# Interface edits in a nanobody against a Ruminococcus gnavus sigma-70 region 2 protein

The nanobody covered a mostly helical surface of the RNA polymerase sigma-70 region 2 domain-containing protein from Ruminococcus gnavus, where charged and polar side chains bordered a hydrophobic patch. All structures and outcomes were computed, not measured, with each effect reflecting how a predicted interface was rated.

Target sequence: MMSKDTDDIKLIKKAIRGNSTAYGYLIEKHRTYLYKMAFLYTKNEQDALDVVGDTVLKGYLQIKTRLCFRHGLHEC

Starting nanobody: EVQLVESGGGLVQAGGSLRLSCVASGITLSGNLLAWYRQPPGNERDWVATILYGFTSYADSVKGRFTVSRDNAKNTLYLQMNSLEPEDTATYYCWDEDNGIWGQGTLVTVSS

Co-folded model of the target and the binder:
Amino acid sequence: MMSKDTDDIKLIKKAIRGNSTAYGYLIEKHRTYLYKMAFLYTKNEQDALDVVGDTVLKGYLQIKTRLCFRHGLHEC
Amino acid sequence: EVQLVESGGGLVQAGGSLRLSCVASGITLSGNLLAWYRQPPGNERDWVATILYGFTSYADSVKGRFTVSRDNAKNTLYLQMNSLEPEDTATYYCWDEDNGIWGQGTLVTVSS
């Protein structure tokens, strides 16, 4: 049985390479923490949800776009 | 055999609402990064909204008016569009990032 650290490292490597399902699993594991931290800033549940969603998804899509550009084409 | 089929487009007056559906066959949408894009007449395809698990994100131009969601049991992605403006006129496409496939598109026309 693999350790929690080993599982996270494998998922991080997959996510960095553009695997959206692996990325989703990682951010889902930390959902409560992410929302709590955003709520501390926003003091509003809907604003916190918006901030978390924008941060994790807009950032990821930008990273994936840059990876496809670096490979010269469309491994995306 | 794998396909995404959008529906729900049509003609609507400004201020109105529409709900778009994107039904998948041959693949399972659960856990996939899914998005809606739109292509206004004579323009490039623009990003509208993304959903991954319970996380959502929206283009600034639609935030607060559009809501992306999915029903895993029906293998369907939705886009609820409220307070529609003429500038929302476009062909709307669903996108499955994990499988790299587009739907055929559904036309939304918003009249003044």

Numbering is sequential along each chain, without an antibody scheme. From the binder's CDR2, T50, L52, F55 and S57 surrounded target L57, while Y53 lay against target G24, Y25 and E28. CDR1 and CDR3 hydrogen-bonded to target T21, and the framework formed salt bridges with target D54 and K58. Each design was compared with the reference, the best binder up to that point.

## 1. Y53K and S57R

Together, Y53K and S57R ranked lower than the starting design. The edits replaced a packed ring and a serine that hydrogen-bonded to target D54 with long cations. No reliable pose emerged, leaving any pairing of the arginine with that aspartate unconfirmed.

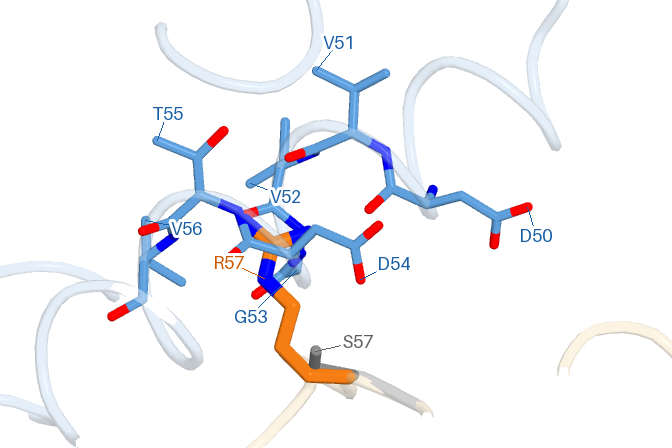
S57R overlaid on the reference pose near target D54, with the old side chain gray, the new one orange and target residues blue. Here and below, any dashes link polar atoms that lie close in one sampled model; only those that persist from model to model count as bonds in the text.

## 2. G54Y

G54Y in CDR2 left predicted affinity about the same and was not kept. Glycine had grazed target E28, R31 and Y35, whereas tyrosine rested against E28, a contact that brought no evident benefit.

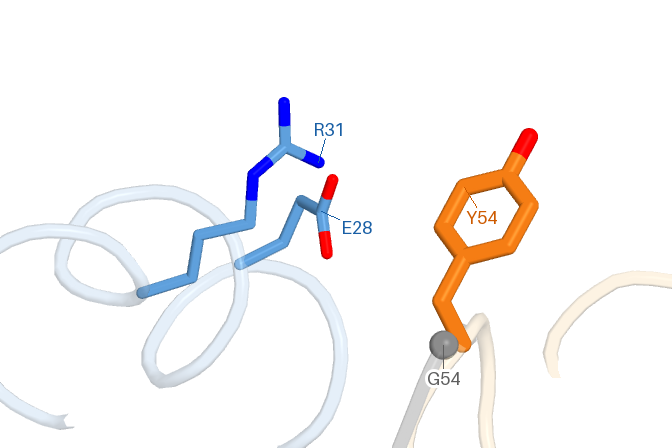
G54Y beside target E28 and R31.

## 3. Y53K

Y53K alone gave a poorer predicted binder, which could not be placed with confidence. Although lysine might complement target E28, it probably could not replace the ring's packing against target G24 and Y25.

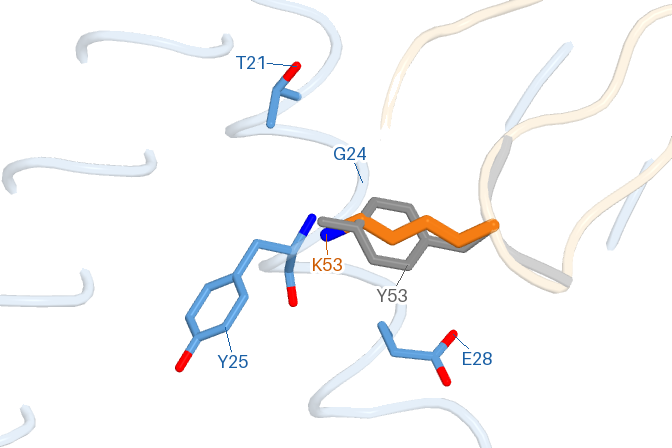
Y53K overlaid on the reference pose near target G24, Y25 and E28.

## 4. Y53F

With Y53F the modelled interface improved, and this design became the reference. Phenylalanine kept the contacts with target G24, Y25 and E28 and added T21, although binder D98 lost a hydrogen bond to that threonine. The site apparently suited a ring without the polar hydroxyl.

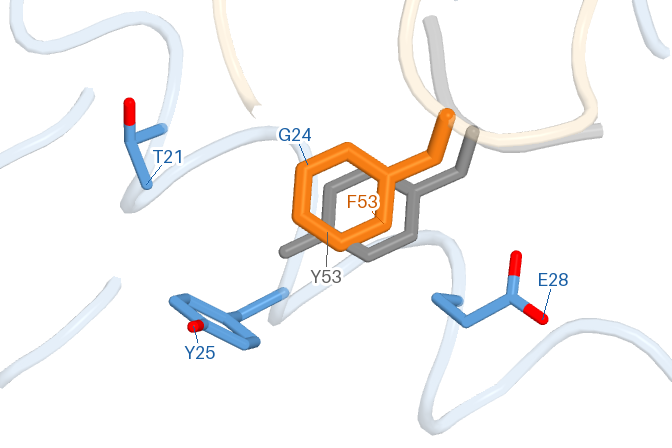
Y53F among target T21, G24, Y25 and E28.

## 5. F53S

F53S was predicted to be very harmful, and no dependable pose remained. Serine was probably too small and polar to cover the helix face around target G24, where the lack of a side chain leaves room for a ring.

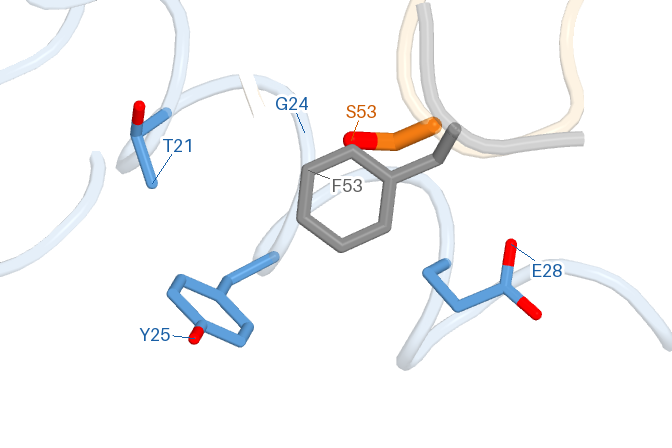
F53S overlaid on the reference pose near target G24 and Y25.

## 6. F53R and E97D

The combination of F53R and E97D ranked far lower. It removed the ring over target G24 and shortened the CDR3 side chain that formed a salt bridge with target K64. Without a trustworthy pose, contacts could not apportion the loss.

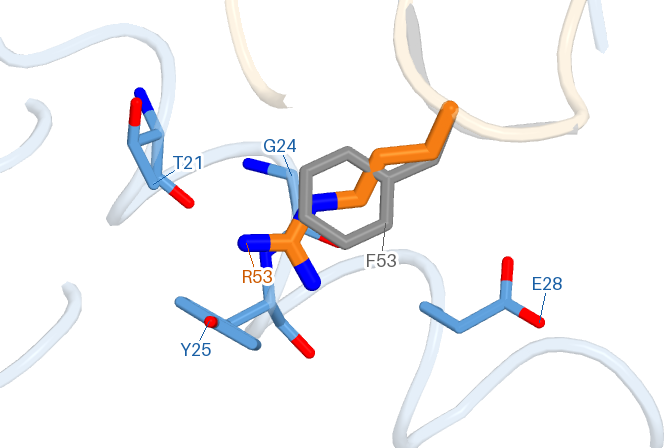
F53R overlaid on the reference pose near target T21, G24, Y25 and E28.

## 7. T50M and G100Y

T50M with G100Y produced a better predicted binder, and both were carried forward. In CDR2, threonine had touched target L57 and L61, while the longer methionine lay against L57 and K58. In CDR3, tyrosine brushed target C68 and C76, where glycine had made no lasting contact.

Binder G31 also gained a backbone-to-backbone hydrogen bond with target T21, and binder D98 a salt bridge with target K64, although binder L33 lost target Y60 and L61. Added nonpolar surface may have helped, but neither edit was tested alone.

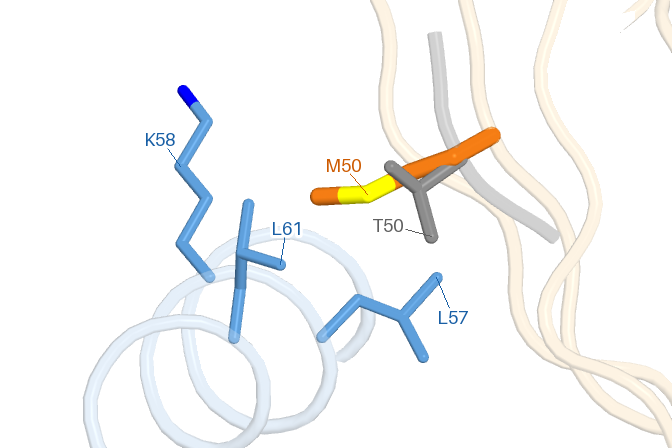
T50M beside target L57, K58 and L61.

## 8. G31N and D98N

Predicted affinity was lower with G31N and D98N. Binder position 31 in CDR1 lost its backbone hydrogen bonds to target T21. Neutral N98 still hydrogen-bonded to target S20 but lacked the salt bridge to target K64, which passed to binder E97. Either loss could have mattered.

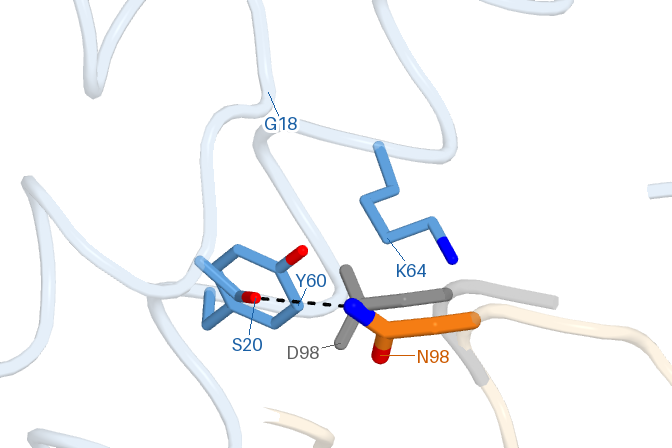
D98N near target S20, Y60 and K64.

## 9. F55R and Y100I

F55R and Y100I made a much poorer predicted binder, with an uncertain pose. Binder F55 had nestled among target I27, V52, V56 and L57, flanked by E28 and R31. Placing a charge in this hydrophobic patch plausibly cost more than changing the lightly engaged tyrosine, though the effects were not separated.

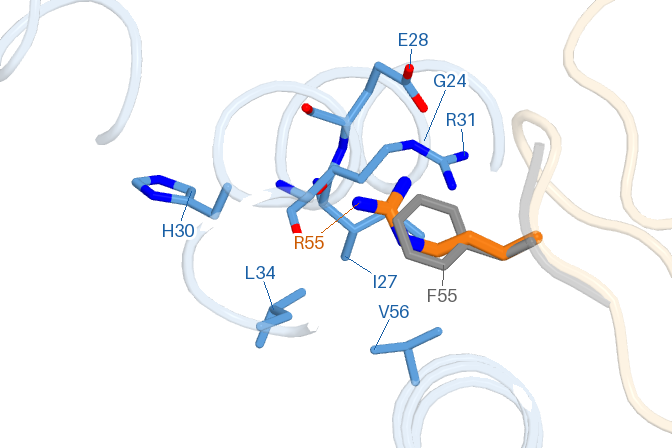
F55R overlaid on the reference pose near target I27, R31 and V56.

## 10. N32S and D98N

The modelled interface deteriorated with N32S and D98N. Binder position 32 traded a faint contact with target T21 for one with S20, while position 98 lost both its hydrogen bond to target S20 and its salt bridge to target K64. Both designs containing D98N thus ranked lower, suggesting, without isolating, a role for the charge.

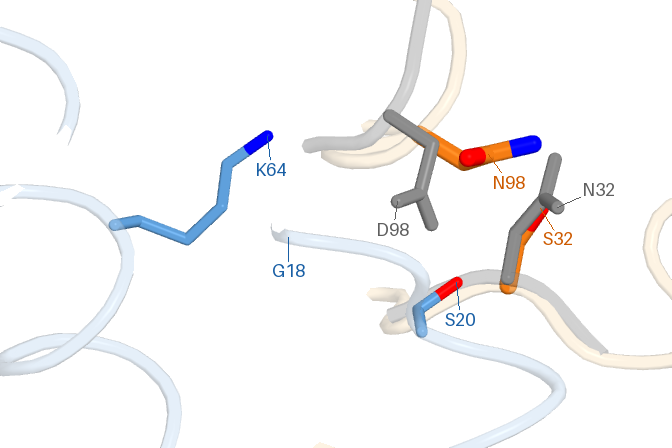
D98N and N32S near target G18, S20 and K64.

## 11. F53L

F53L ranked far below the reference. Leucine retained target G24 and Y25 but lost T21 and E28, and the salt bridge to target K64 shifted from binder D98 to E97. Hydrophobicity alone seemed insufficient, as a branched side chain covered less of the helix than a flat ring.

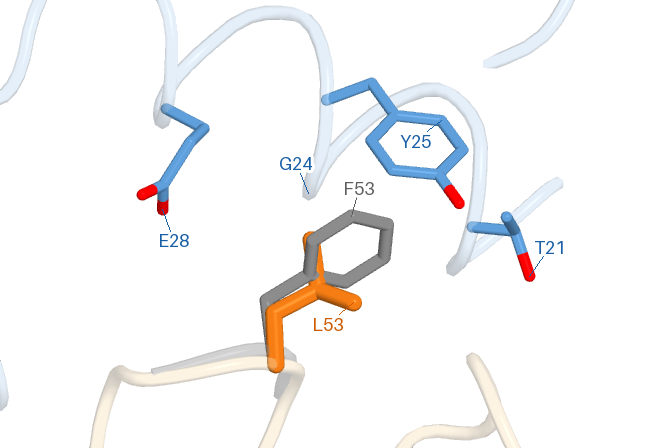
F53L among target T21, G24, Y25 and E28.

## 12. F55Q and Y100E

Predicted affinity fell sharply with F55Q and Y100E, and the complex could not be modelled reliably. Polar side chains replaced the rings at the target's hydrophobic patch and near target C68, presumably sacrificing nonpolar packing at one or both sites.

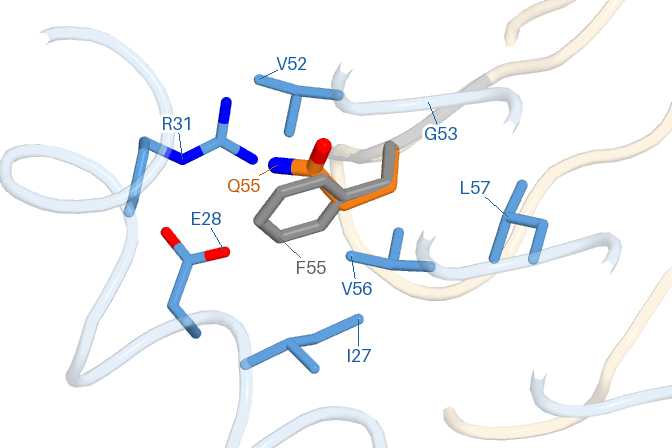
F55Q overlaid on the reference pose near target I27, V52, V56 and L57.

## 13. F55G

On its own, F55G was predicted to be severely harmful and yielded no convincing pose. Removing the ring would vacate the space among target I27, V52, V56 and L57 and might loosen CDR2, consistent with binder F55 acting as an anchor.

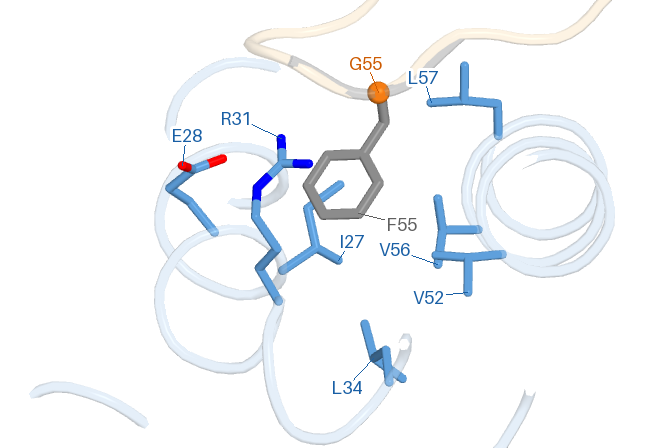
F55G overlaid on the reference pose near target I27, L34, V52 and L57.

## 14. S57D and E97D

S57D paired with E97D ranked far lower, with no settled pose. Binder E97 had lain against target L61 and K64, and binder S57 had hydrogen-bonded to target D54. An aspartate replacing that serine would face another carboxylate, making repulsion a plausible cause.

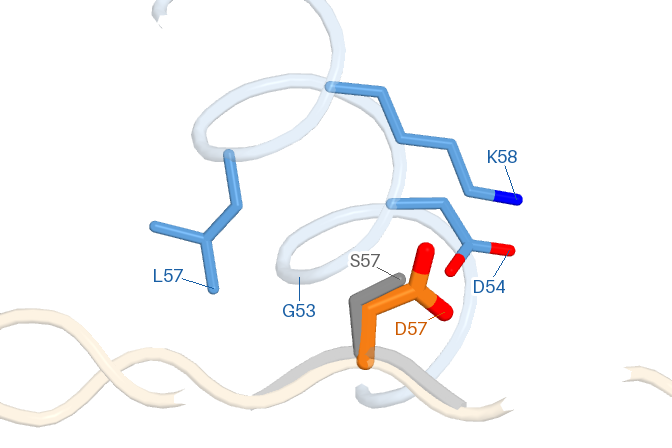
S57D overlaid on the reference pose near target D54, L57 and K58.

## 15. E97D

E97D alone was predicted to be harmless but no better, and the reference stood. Packing against target L61 and K64 gave way to a salt bridge with K64, apparently an even trade. This pointed to F53R and S57D as the main liabilities in designs 6 and 14.

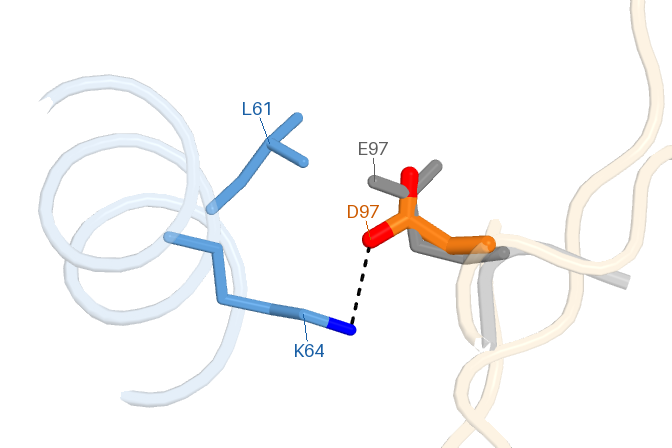
E97D beside target L61 and K64.

## 16. E97Q

E97Q ranked higher and became the reference. Glutamine preserved the packing against target L61 and K64, and binder L33 regained target L61. The preceding reference had no salt bridge from this glutamate, so a neutral amide of similar length may have been easier to accommodate beside leucine.

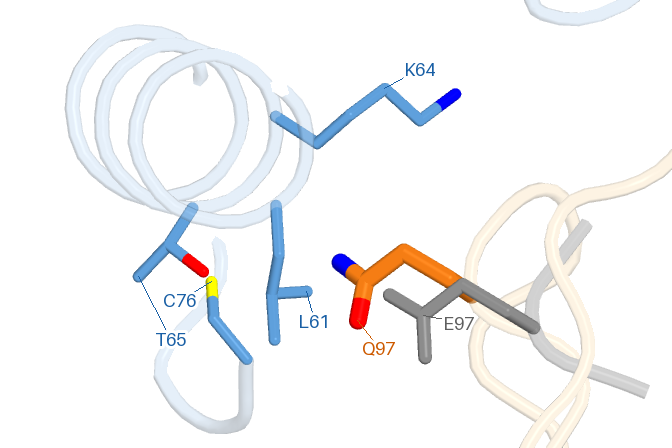
E97Q near target L61, K64, T65 and C76.

## 17. S57A

The modelled interface deteriorated greatly with S57A. Alanine touched target L57 and K58 but lacked the hydroxyl that had bonded to target D54. Binder G31 and F53 also lost interactions with target T21, suggesting that the serine helped position the wider interface.

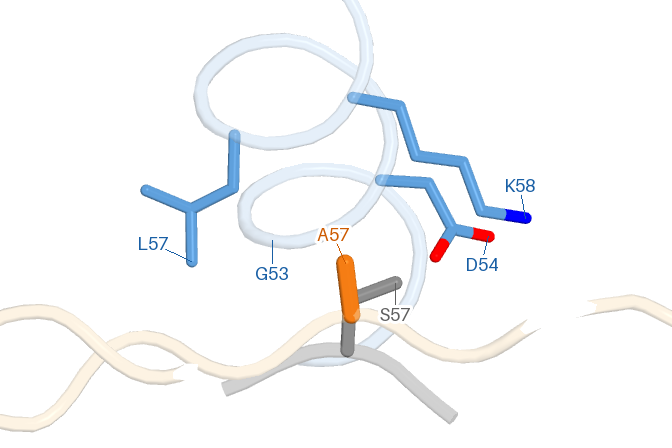
S57A beside target D54, L57 and K58.

## 18. F53V and G54E

F53V with G54E was a far poorer predicted binder and had no reliable placement. Valine probably covered less of the helix around target G24, while glutamate may have repelled target E28 or disturbed the glycine's backbone hydrogen bonds to target E28 and R31. Their separate contributions remained unknown.

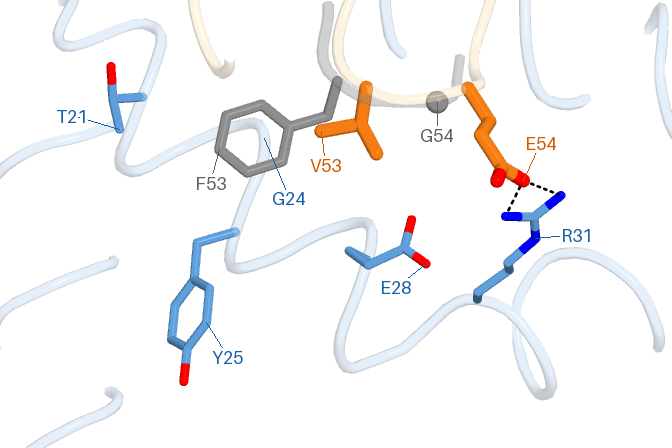
F53V and G54E overlaid on the reference pose near target G24, E28 and R31.

## Final design and target preferences

Design 16, carrying T50M, Y53F, E97Q and G100Y, was the best overall. It ranked far above the start and had a confidently predicted interface.

Final nanobody: EVQLVESGGGLVQAGGSLRLSCVASGITLSGNLLAWYRQPPGNERDWVAMILFGFTSYADSVKGRFTVSRDNAKNTLYLQMNSLEPEDTATYYCWDQDNYIWGQGTLVTVSS

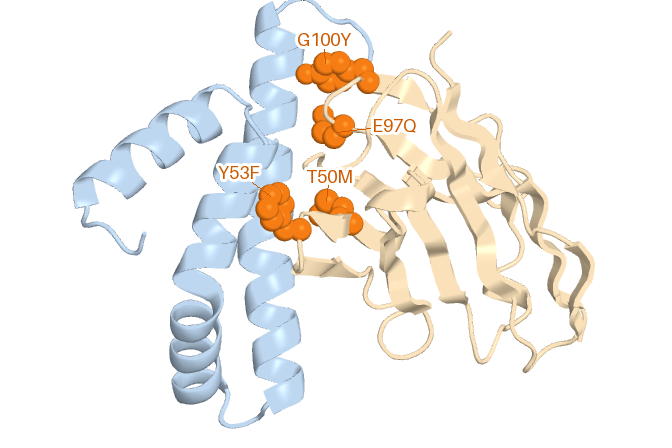
The final complex, with the target pale blue, the binder pale orange and side chains differing from the start as orange spheres.

The predictions favored an interface carried by CDR2: F53 over target G24 and Y25, F55 in the hydrophobic patch, and the small hydroxyl side chain of S57 bonded to target D54. Around this core, they favored neutral Q97 against target L61 and, as a pair, binder M50 and Y100. Paired edits gave less direct support for keeping binder G31 beside target T21 and acidic D98 beside target K64.

The predictions argued against small, aliphatic or charged replacements at binder position 53, loss of the ring at 55, and loss of the hydroxyl at 57. Designs that added a positive charge near the target's acidic residues also ranked lower, each having given up an aromatic contact.